Biochemist: The target is a GNAT family acetyltransferase from Macrococcus.

Target sequence: MRVRLREFNNIDDLKYGAKWYQNPRVLLGSEGKHIKCYDIETVKRMYKNLRVIGDVYIIEYFFDEVWIAVGDITLSQNILPIVIGDDRFVGQGIGKRALKLLIEIARFKQYEKLIVSKVFAYNINSQKLYESLGFIKKEQYTDTHGVLCFSYELIL

Starting minibinder: RPETLSERLAEHAREARRRGEPPVPRQALESGDPDDVRAFVEANLKVFREALDGATPRSIRRVVRELNLDPELAELVEKVVSELLRIARRGRE

Folding the sequences together gives this model.
């Protein structure tokens, strides 16, 4: 399985986010049950804010002799957003591989730790993913909709 | 002596002015208007990023408390910071 990260290009890559963030599966995992699909202006604002917070990468997967953009992942001090936006490639370990690559980048950039500030308690797959990479639950809290959430931390 | 959040915000506004950009200082919050609060947080997102230790409600509340805002305004700022730092969750492994 060949996965790589490349830097987000605000001109060329917006079209991918415009498609991914209209997908109900993506929105449920990132925003919960109570959020509407993102219009293009919302997607632009999201990436602008993510680029202020940290380094935004496109997740690429090598398939049929070409690199395909399948998701995004952001390295930051406060949050660690990751999305596999292409339904064709969900459930193949691409997210785990991408997160491993991001951890290597974080070590190279001399981060002291990585923090995942919100994982819904009902999202068992995300919890297993982070725990399999050595993240440890740090805080338990209830969000504004009454949903139980965890934060996770990895000491680098 | 580390800088306070208010000092960091003031410096960030001065830097914007030196670059020829409109500064958005903490006085922008005085209207209490949600649109002004959002504009303030967006303009100063780098400062909030640097001050936070994670984006949990506890962490955000602790940082916003340094601004000494009226409770209603503080809650609105906390909400906007949380929304702008919203955690994306992702697809399956």
């Amino acid at each position: 399985m060949r996965v790589r990260l490349r830097e987000f290009n605000n001109i060329d890559d917006l079209k991918y986010g415009a498609k991914w963030y209209q997908n109900p599966r993506v929105l449920l995992g990132s925003e919960g049950k109570h959020i509407k699909c993102y219009d293009i202006e919302t997607v632009k604002r999201m990436y602008k804010n993510l680029r202020v917070i940290g380094d935004v990468y496109i997740i690429e997967y090598f398939f049929d002799e070409v690199w395909i953009a399948v998701g995004d992942i952001t390295l930051s001090q406060n949050i660690l957003p990751i999305v596999i936006g292409d339904d064709r490639f969900v459930g193949q370990g691409i997210g785990k591989r991408a997160l491993k690559l991001l951890i290597e980048i974080a070590r190279f950039k001399q981060y002291e730790k990585l923090i995942v500030s919100k994982v819904f308690a009902y999202n068992i797959n995300s919890q297993k993913l982070y725990e399999s990479l050595g993240f440890i639950k740090k805080e338990q809290y209830t969000d504004t909709h009454g949903v139980l959430c965890f934060s996770y931390e990895l000491i680098l | 002596r580390p800088e306070t959040l208010s000092e960091r915000l003031a410096e960030h506004a001065r830097e914007a002015r030196r670059r020829g950009e409109p500064p958005v200082p903490r006085q922008a919050l005085e209207s209490g208007d949600p649109d002004d609060v959002r504009a303030f947080v967006e303009a100063n997102l780098k400062v909030f990023r640097e001050a936070l230790d994670g984006a949990t409600p506890r962490s955000i509340r602790r940082v916003v408390r340094e601004l000494n805002l009226d409770p209603e305004l503080a809650e609105l700022v906390e909400k906007v910071v949380s929304e702008l730092l919203r955690i994306a969750r992702r697809g399956r492994e």

Structural biologist: All structures here are modelled, so every effect on binding is a prediction rather than a measurement.

Biochemist: The starting design is our reference. Its loop residue A55 makes a backbone hydrogen bond to target S117. Does A55->L hurt binding?

Structural biologist: Yes, it is predicted to hurt. The candidate has no reliable placement on the target, so I can only suggest that leucine is too bulky where the loop comes so close.

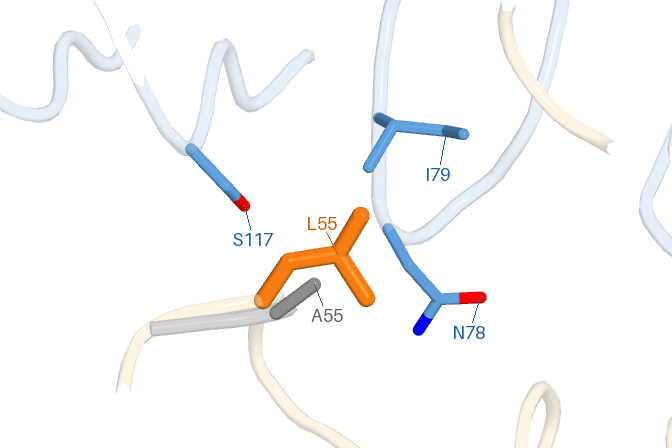
A55->L laid onto the reference pose near target N78, I79 and S117, with the old side chain gray, the new one orange and target residues blue. The close-ups each come from a single predicted structure, whose polar contacts are dashed; the text goes by what most predictions agree on, which may be fewer bonds.

Biochemist: Next door, binder T56 rests against target S117, E139 and Y141 and hydrogen-bonds to E139. Any binding penalty from T56->N?

Structural biologist: Yes, a predicted penalty, and the docking becomes uncertain. Asparagine can hydrogen-bond too, so threonine's compact, branched shape may be what matters.

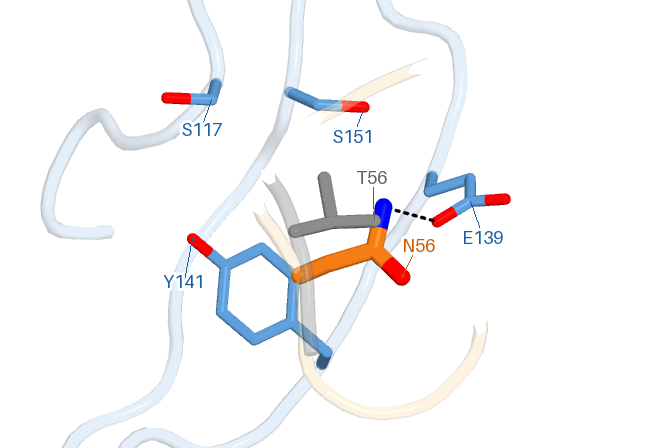
T56->N with target S117, E139, Y141 and S151.

Biochemist: In the binder's third helix, L45 lies against target N49, V52 and I53. Does L45->T improve binding?

Structural biologist: No, predicted binding is worse. There is no trustworthy pose to inspect, but a shorter, more polar threonine probably covers that largely nonpolar patch less well.

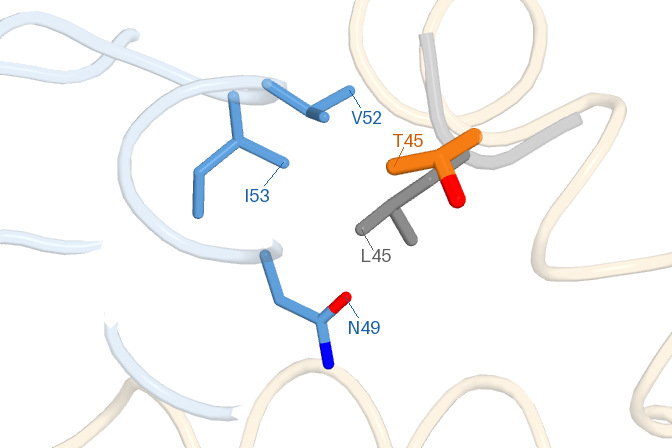
L45->T beside target N49, V52 and I53.

Biochemist: R86, in the binder's fifth helix, forms a salt bridge with target E31. Does R86->D hurt binding?

Structural biologist: No, it is predicted to help greatly, and this candidate becomes the reference. D86 pairs with target K118 instead. Binder I87 gains contact with target L50, and binder G54 replaces L52 in making a backbone hydrogen bond to target N78. An acid likely suits a spot near a lysine better than arginine does.

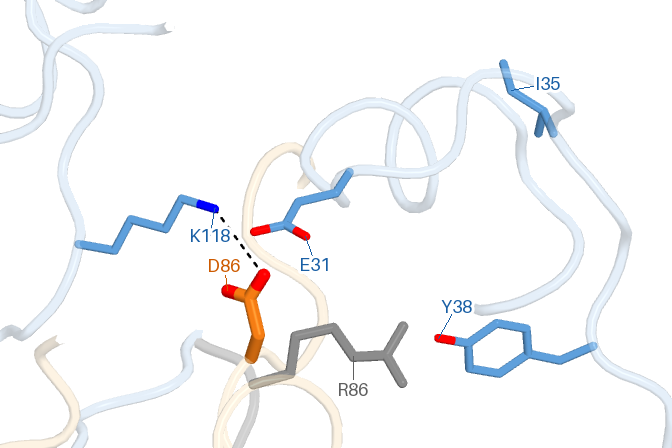
R86->D with target E31, I35, Y38 and K118.

Biochemist: Back to binder L45, on the patch of target N49, V52 and I53. Any penalty from L45->Y?

Structural biologist: Yes, a large one in the prediction, with no dependable binding mode. The rigid ring and its hydroxyl may not fit where leucine does.

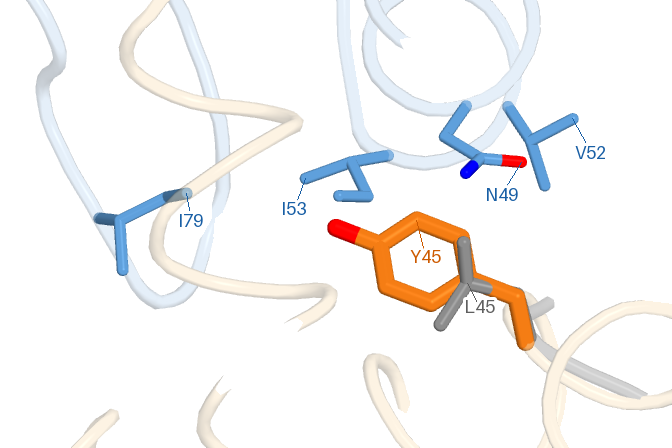
L45->Y laid onto the reference pose near target N49, V52, I53 and I79.

Biochemist: Binder R49, in helix 3, touches target I53 and hydrogen-bonds to the backbone of target V52, while its own backbone bonds to target N78. Does R49->A improve binding?

Structural biologist: Yes, computed binding improves, making this the reference. Alanine loses the V52 bond but keeps the I53 and N78 contacts. Binder K46 now meets target V52, and the backbones of binder E50 and L52 bond to target Q77, although binder L85 eases off I53. Binder R38 also no longer sits near the like-charged target R45. Trimming the side chain may let the helix settle more favorably.

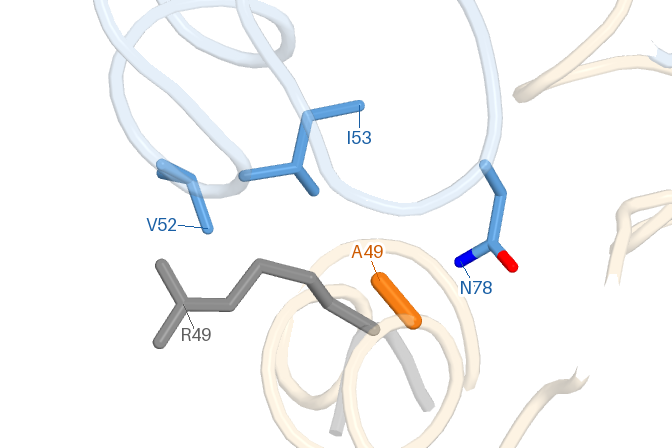
R49->A with target V52, I53 and N78.

Biochemist: Binder loop residue D53 forms salt bridges with target K113 and K138. Does D53->E hurt binding?

Structural biologist: No, predicted binding is essentially unchanged, and D53 stays. Glutamate pairs only with K113, and binder I87 loses touch with target P81. Retaining the negative charge may be enough here.

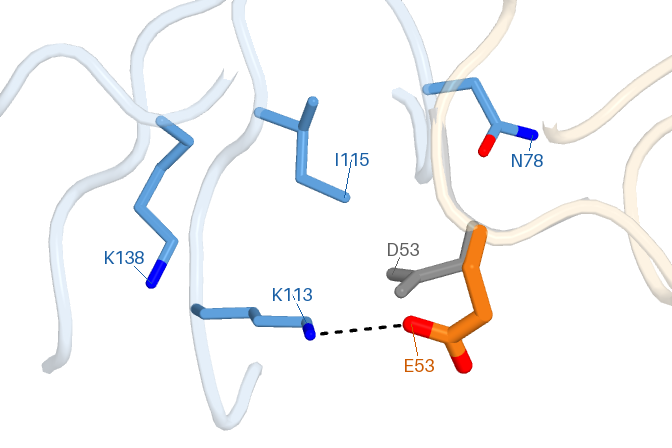
D53->E with target N78, K113, I115 and K138.

Biochemist: At the binder's C terminus, E93 leans on target I84. Any penalty from E93->M?

Structural biologist: None is predicted, and no bonus either, so the reference stands. In a shifted pose, methionine meets target I82, G95 and L129 and makes a backbone-to-backbone hydrogen bond with target G91. However, binder R89 presses against the like-charged target K118, while binder K46 and I87 leave target V52 and P81, respectively. Gains and losses may cancel.

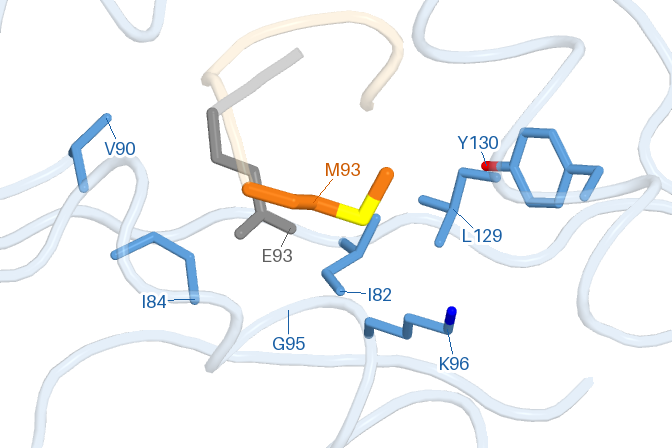
E93->M among target I82, I84, V90, G95, K96, L129 and Y130.

Biochemist: P57, in binder helix 4, sits against target Y141. Does P57->F improve binding?

Structural biologist: No, predicted binding is far worse, and the placement is too uncertain to read contacts from. Proline may both shape the start of the helix and fit the tyrosine in a way the larger ring cannot.

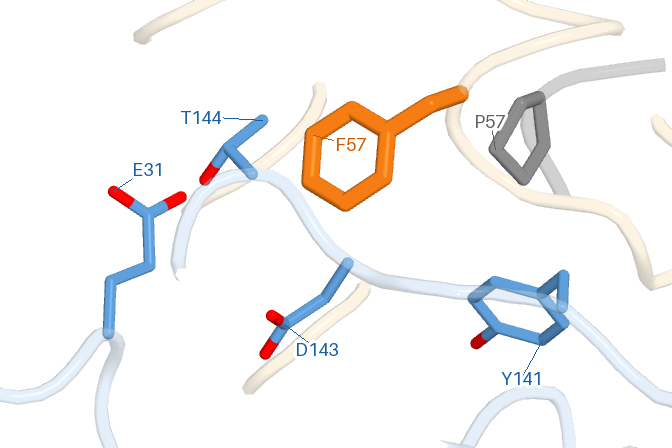
P57->F with target E31, Y141, D143 and T144.

Biochemist: Binder E42, in helix 3, lies along target R45 and forms a salt bridge with it. Does E42->W hurt binding?

Structural biologist: Yes, it is predicted to hurt badly. Tryptophan touches target R45 and N49, but the salt bridge goes and the binder shifts, losing its backbone bonds to target Q77 and the contact from I87 to target L50. Lost charge and added bulk could both contribute.

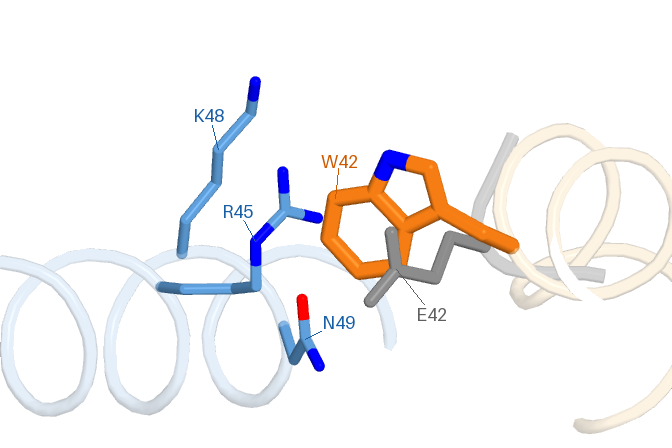
E42->W beside target R45, K48 and N49.

Biochemist: Binder L85, in helix 5, only grazes target I53 and I79. Any penalty from L85->F?

Structural biologist: Neither a penalty nor a bonus is expected, so leucine stays. Phenylalanine reaches both isoleucines, but the pose moves, separating binder K46 from target V52 and bringing binder R89 near target K118. That may offset the better packing.

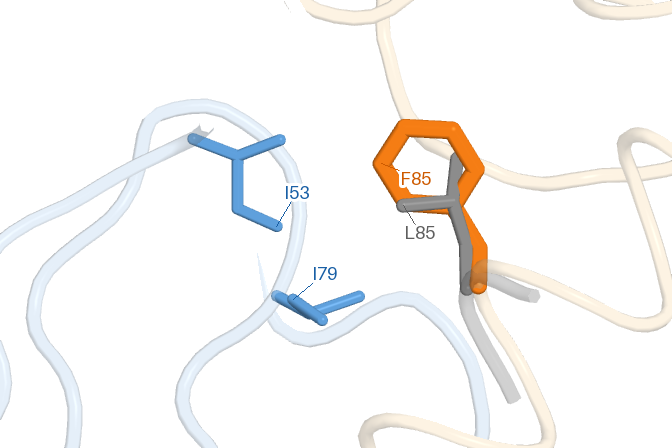
L85->F with target I53 and I79.

Biochemist: In the same binder helix, I87 nestles against target M46, L50 and P81. Does I87->M improve binding?

Structural biologist: No, it is roughly neutral in the prediction and is not carried forward. Methionine touches target L50 and I79, apparently trading one nonpolar fit for a comparable one.

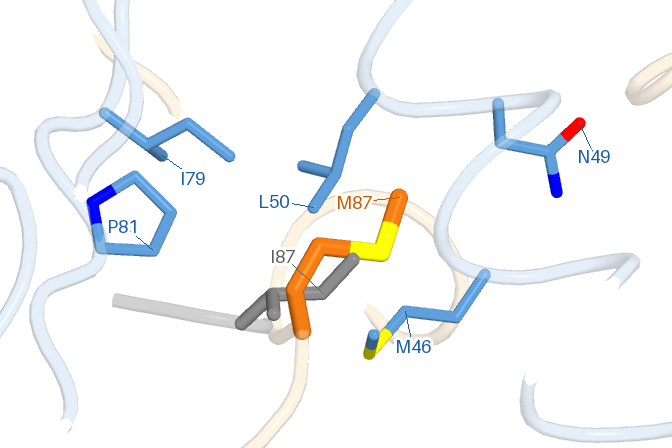
I87->M with target M46, N49, L50, I79 and P81.

Biochemist: And does I87->E, replacing that same isoleucine on target M46, L50 and P81, hurt binding?

Structural biologist: No, it helps predicted binding and gives us a new reference. The binder repositions, and E87 forms a salt bridge with target R45, lies against target Y38 and T42, and bonds to Y38 through its backbone. Binder A88 takes over target L50, while binder R89 reaches target I79, though near the like-charged K118. The acid probably works because it finds a positive partner while its neighbors cover the nonpolar surface.

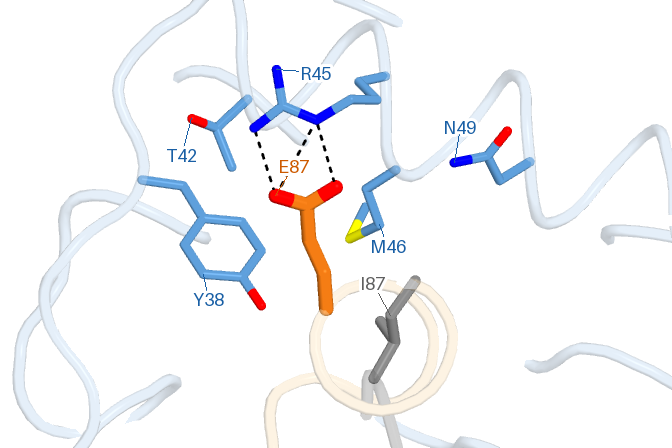
I87->E, with the earlier binder laid onto the new pose, near target Y38, T42, R45, M46 and N49.

Biochemist: Binder L45 now contacts target N49 and I53. Any penalty from L45->K?

Structural biologist: Yes, a large predicted penalty. Lysine hydrogen-bonds to target N49 and touches V52 and I53, but binder K46 loses target V52 and binder E87 loses target Y38. The new bond probably cannot repay the cost of placing a charge on that nonpolar patch.

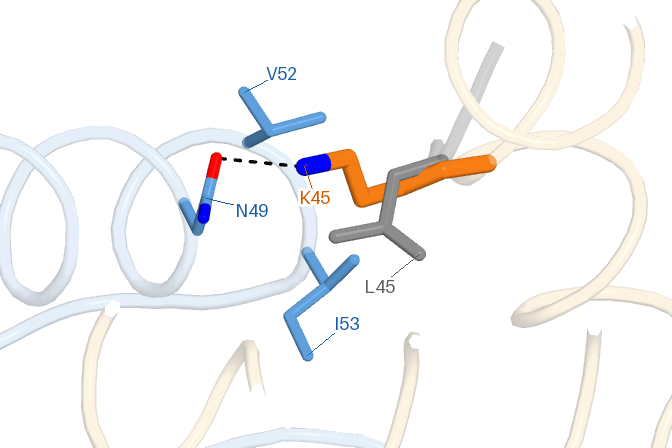
L45->K beside target N49, V52 and I53.

Biochemist: In this reference, binder E42 still rests on target R45, without the salt bridge. Does E42->L improve binding?

Structural biologist: No, modelled binding is worse. Leucine leaves R45 and merely brushes target N49, and binder K46 comes away from target V52. As tryptophan also fares poorly, this positively charged surface seems to prefer an acid, even without direct pairing.

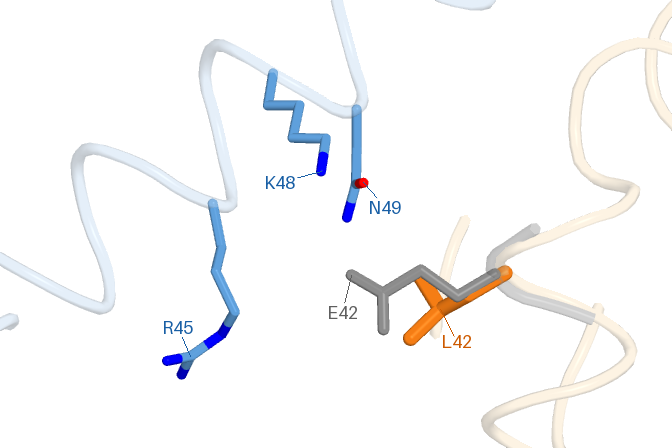
E42->L with target R45, K48 and N49.

Biochemist: Binder E93 now makes a backbone hydrogen bond to target Y130. Does E93->I hurt binding?

Structural biologist: Yes, it hurts in the prediction. Isoleucine contacts target I82 and L129, its backbone bonds to target S126 instead, and binder R90 loses target L27. Rearranging the tail may cost more than the packing returns. Methionine is neutral here in an earlier reference, and the contacts do not clearly explain the difference.

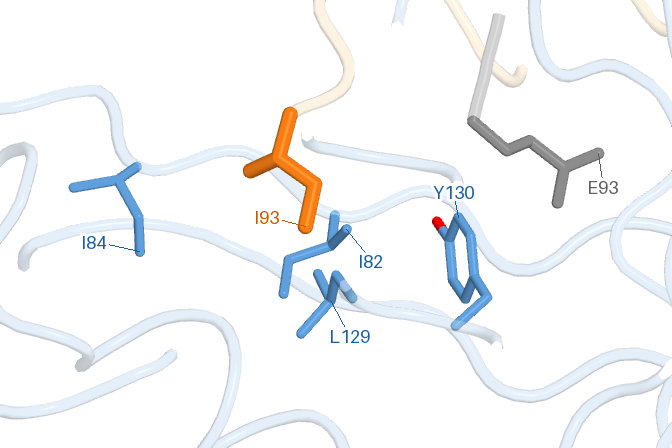
E93->I, with the earlier binder laid onto the new pose, near target I82, I84, L129 and Y130.

Biochemist: Which candidate ranks best overall?

Structural biologist: The one carrying R86->D + R49->A + I87->E. It is predicted to bind far better than the start, with a confidently modelled interface.

Its sequence: RPETLSERLAEHAREARRRGEPPVPRQALESGDPDDVRAFVEANLKVFAEALDGATPRSIRRVVRELNLDPELAELVEKVVSELLDEARRGRE

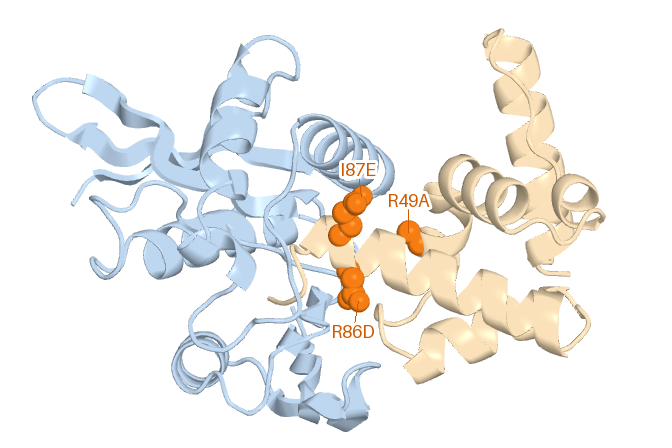
The whole final complex, with the target pale blue, the binder pale orange and the side chains that differ from the start as orange spheres.

Biochemist: So what does this target want from a binder?

Structural biologist: The predictions favor acids facing its basic residues: binder D86 at target K118, binder E87 and E42 at target R45, and either aspartate or glutamate at binder position 53 near target K113. They favor a medium-sized, nonpolar leucine at binder position 45 against target I53, and a small alanine at 49, with the nearby backbone bonding to target Q77 and N78. Compact binder residues A55, T56 and P57 suit the surface around target S117, E139 and Y141.

They argue against bulk at binder positions 55 and 57, asparagine at 56, threonine, tyrosine or lysine at 45, and hydrophobic replacements at 42. Nonpolar substitutions at 85, 87 and 93 bring no predicted gain, and isoleucine at 93 carries a cost, so a new contact should be weighed against whatever it displaces.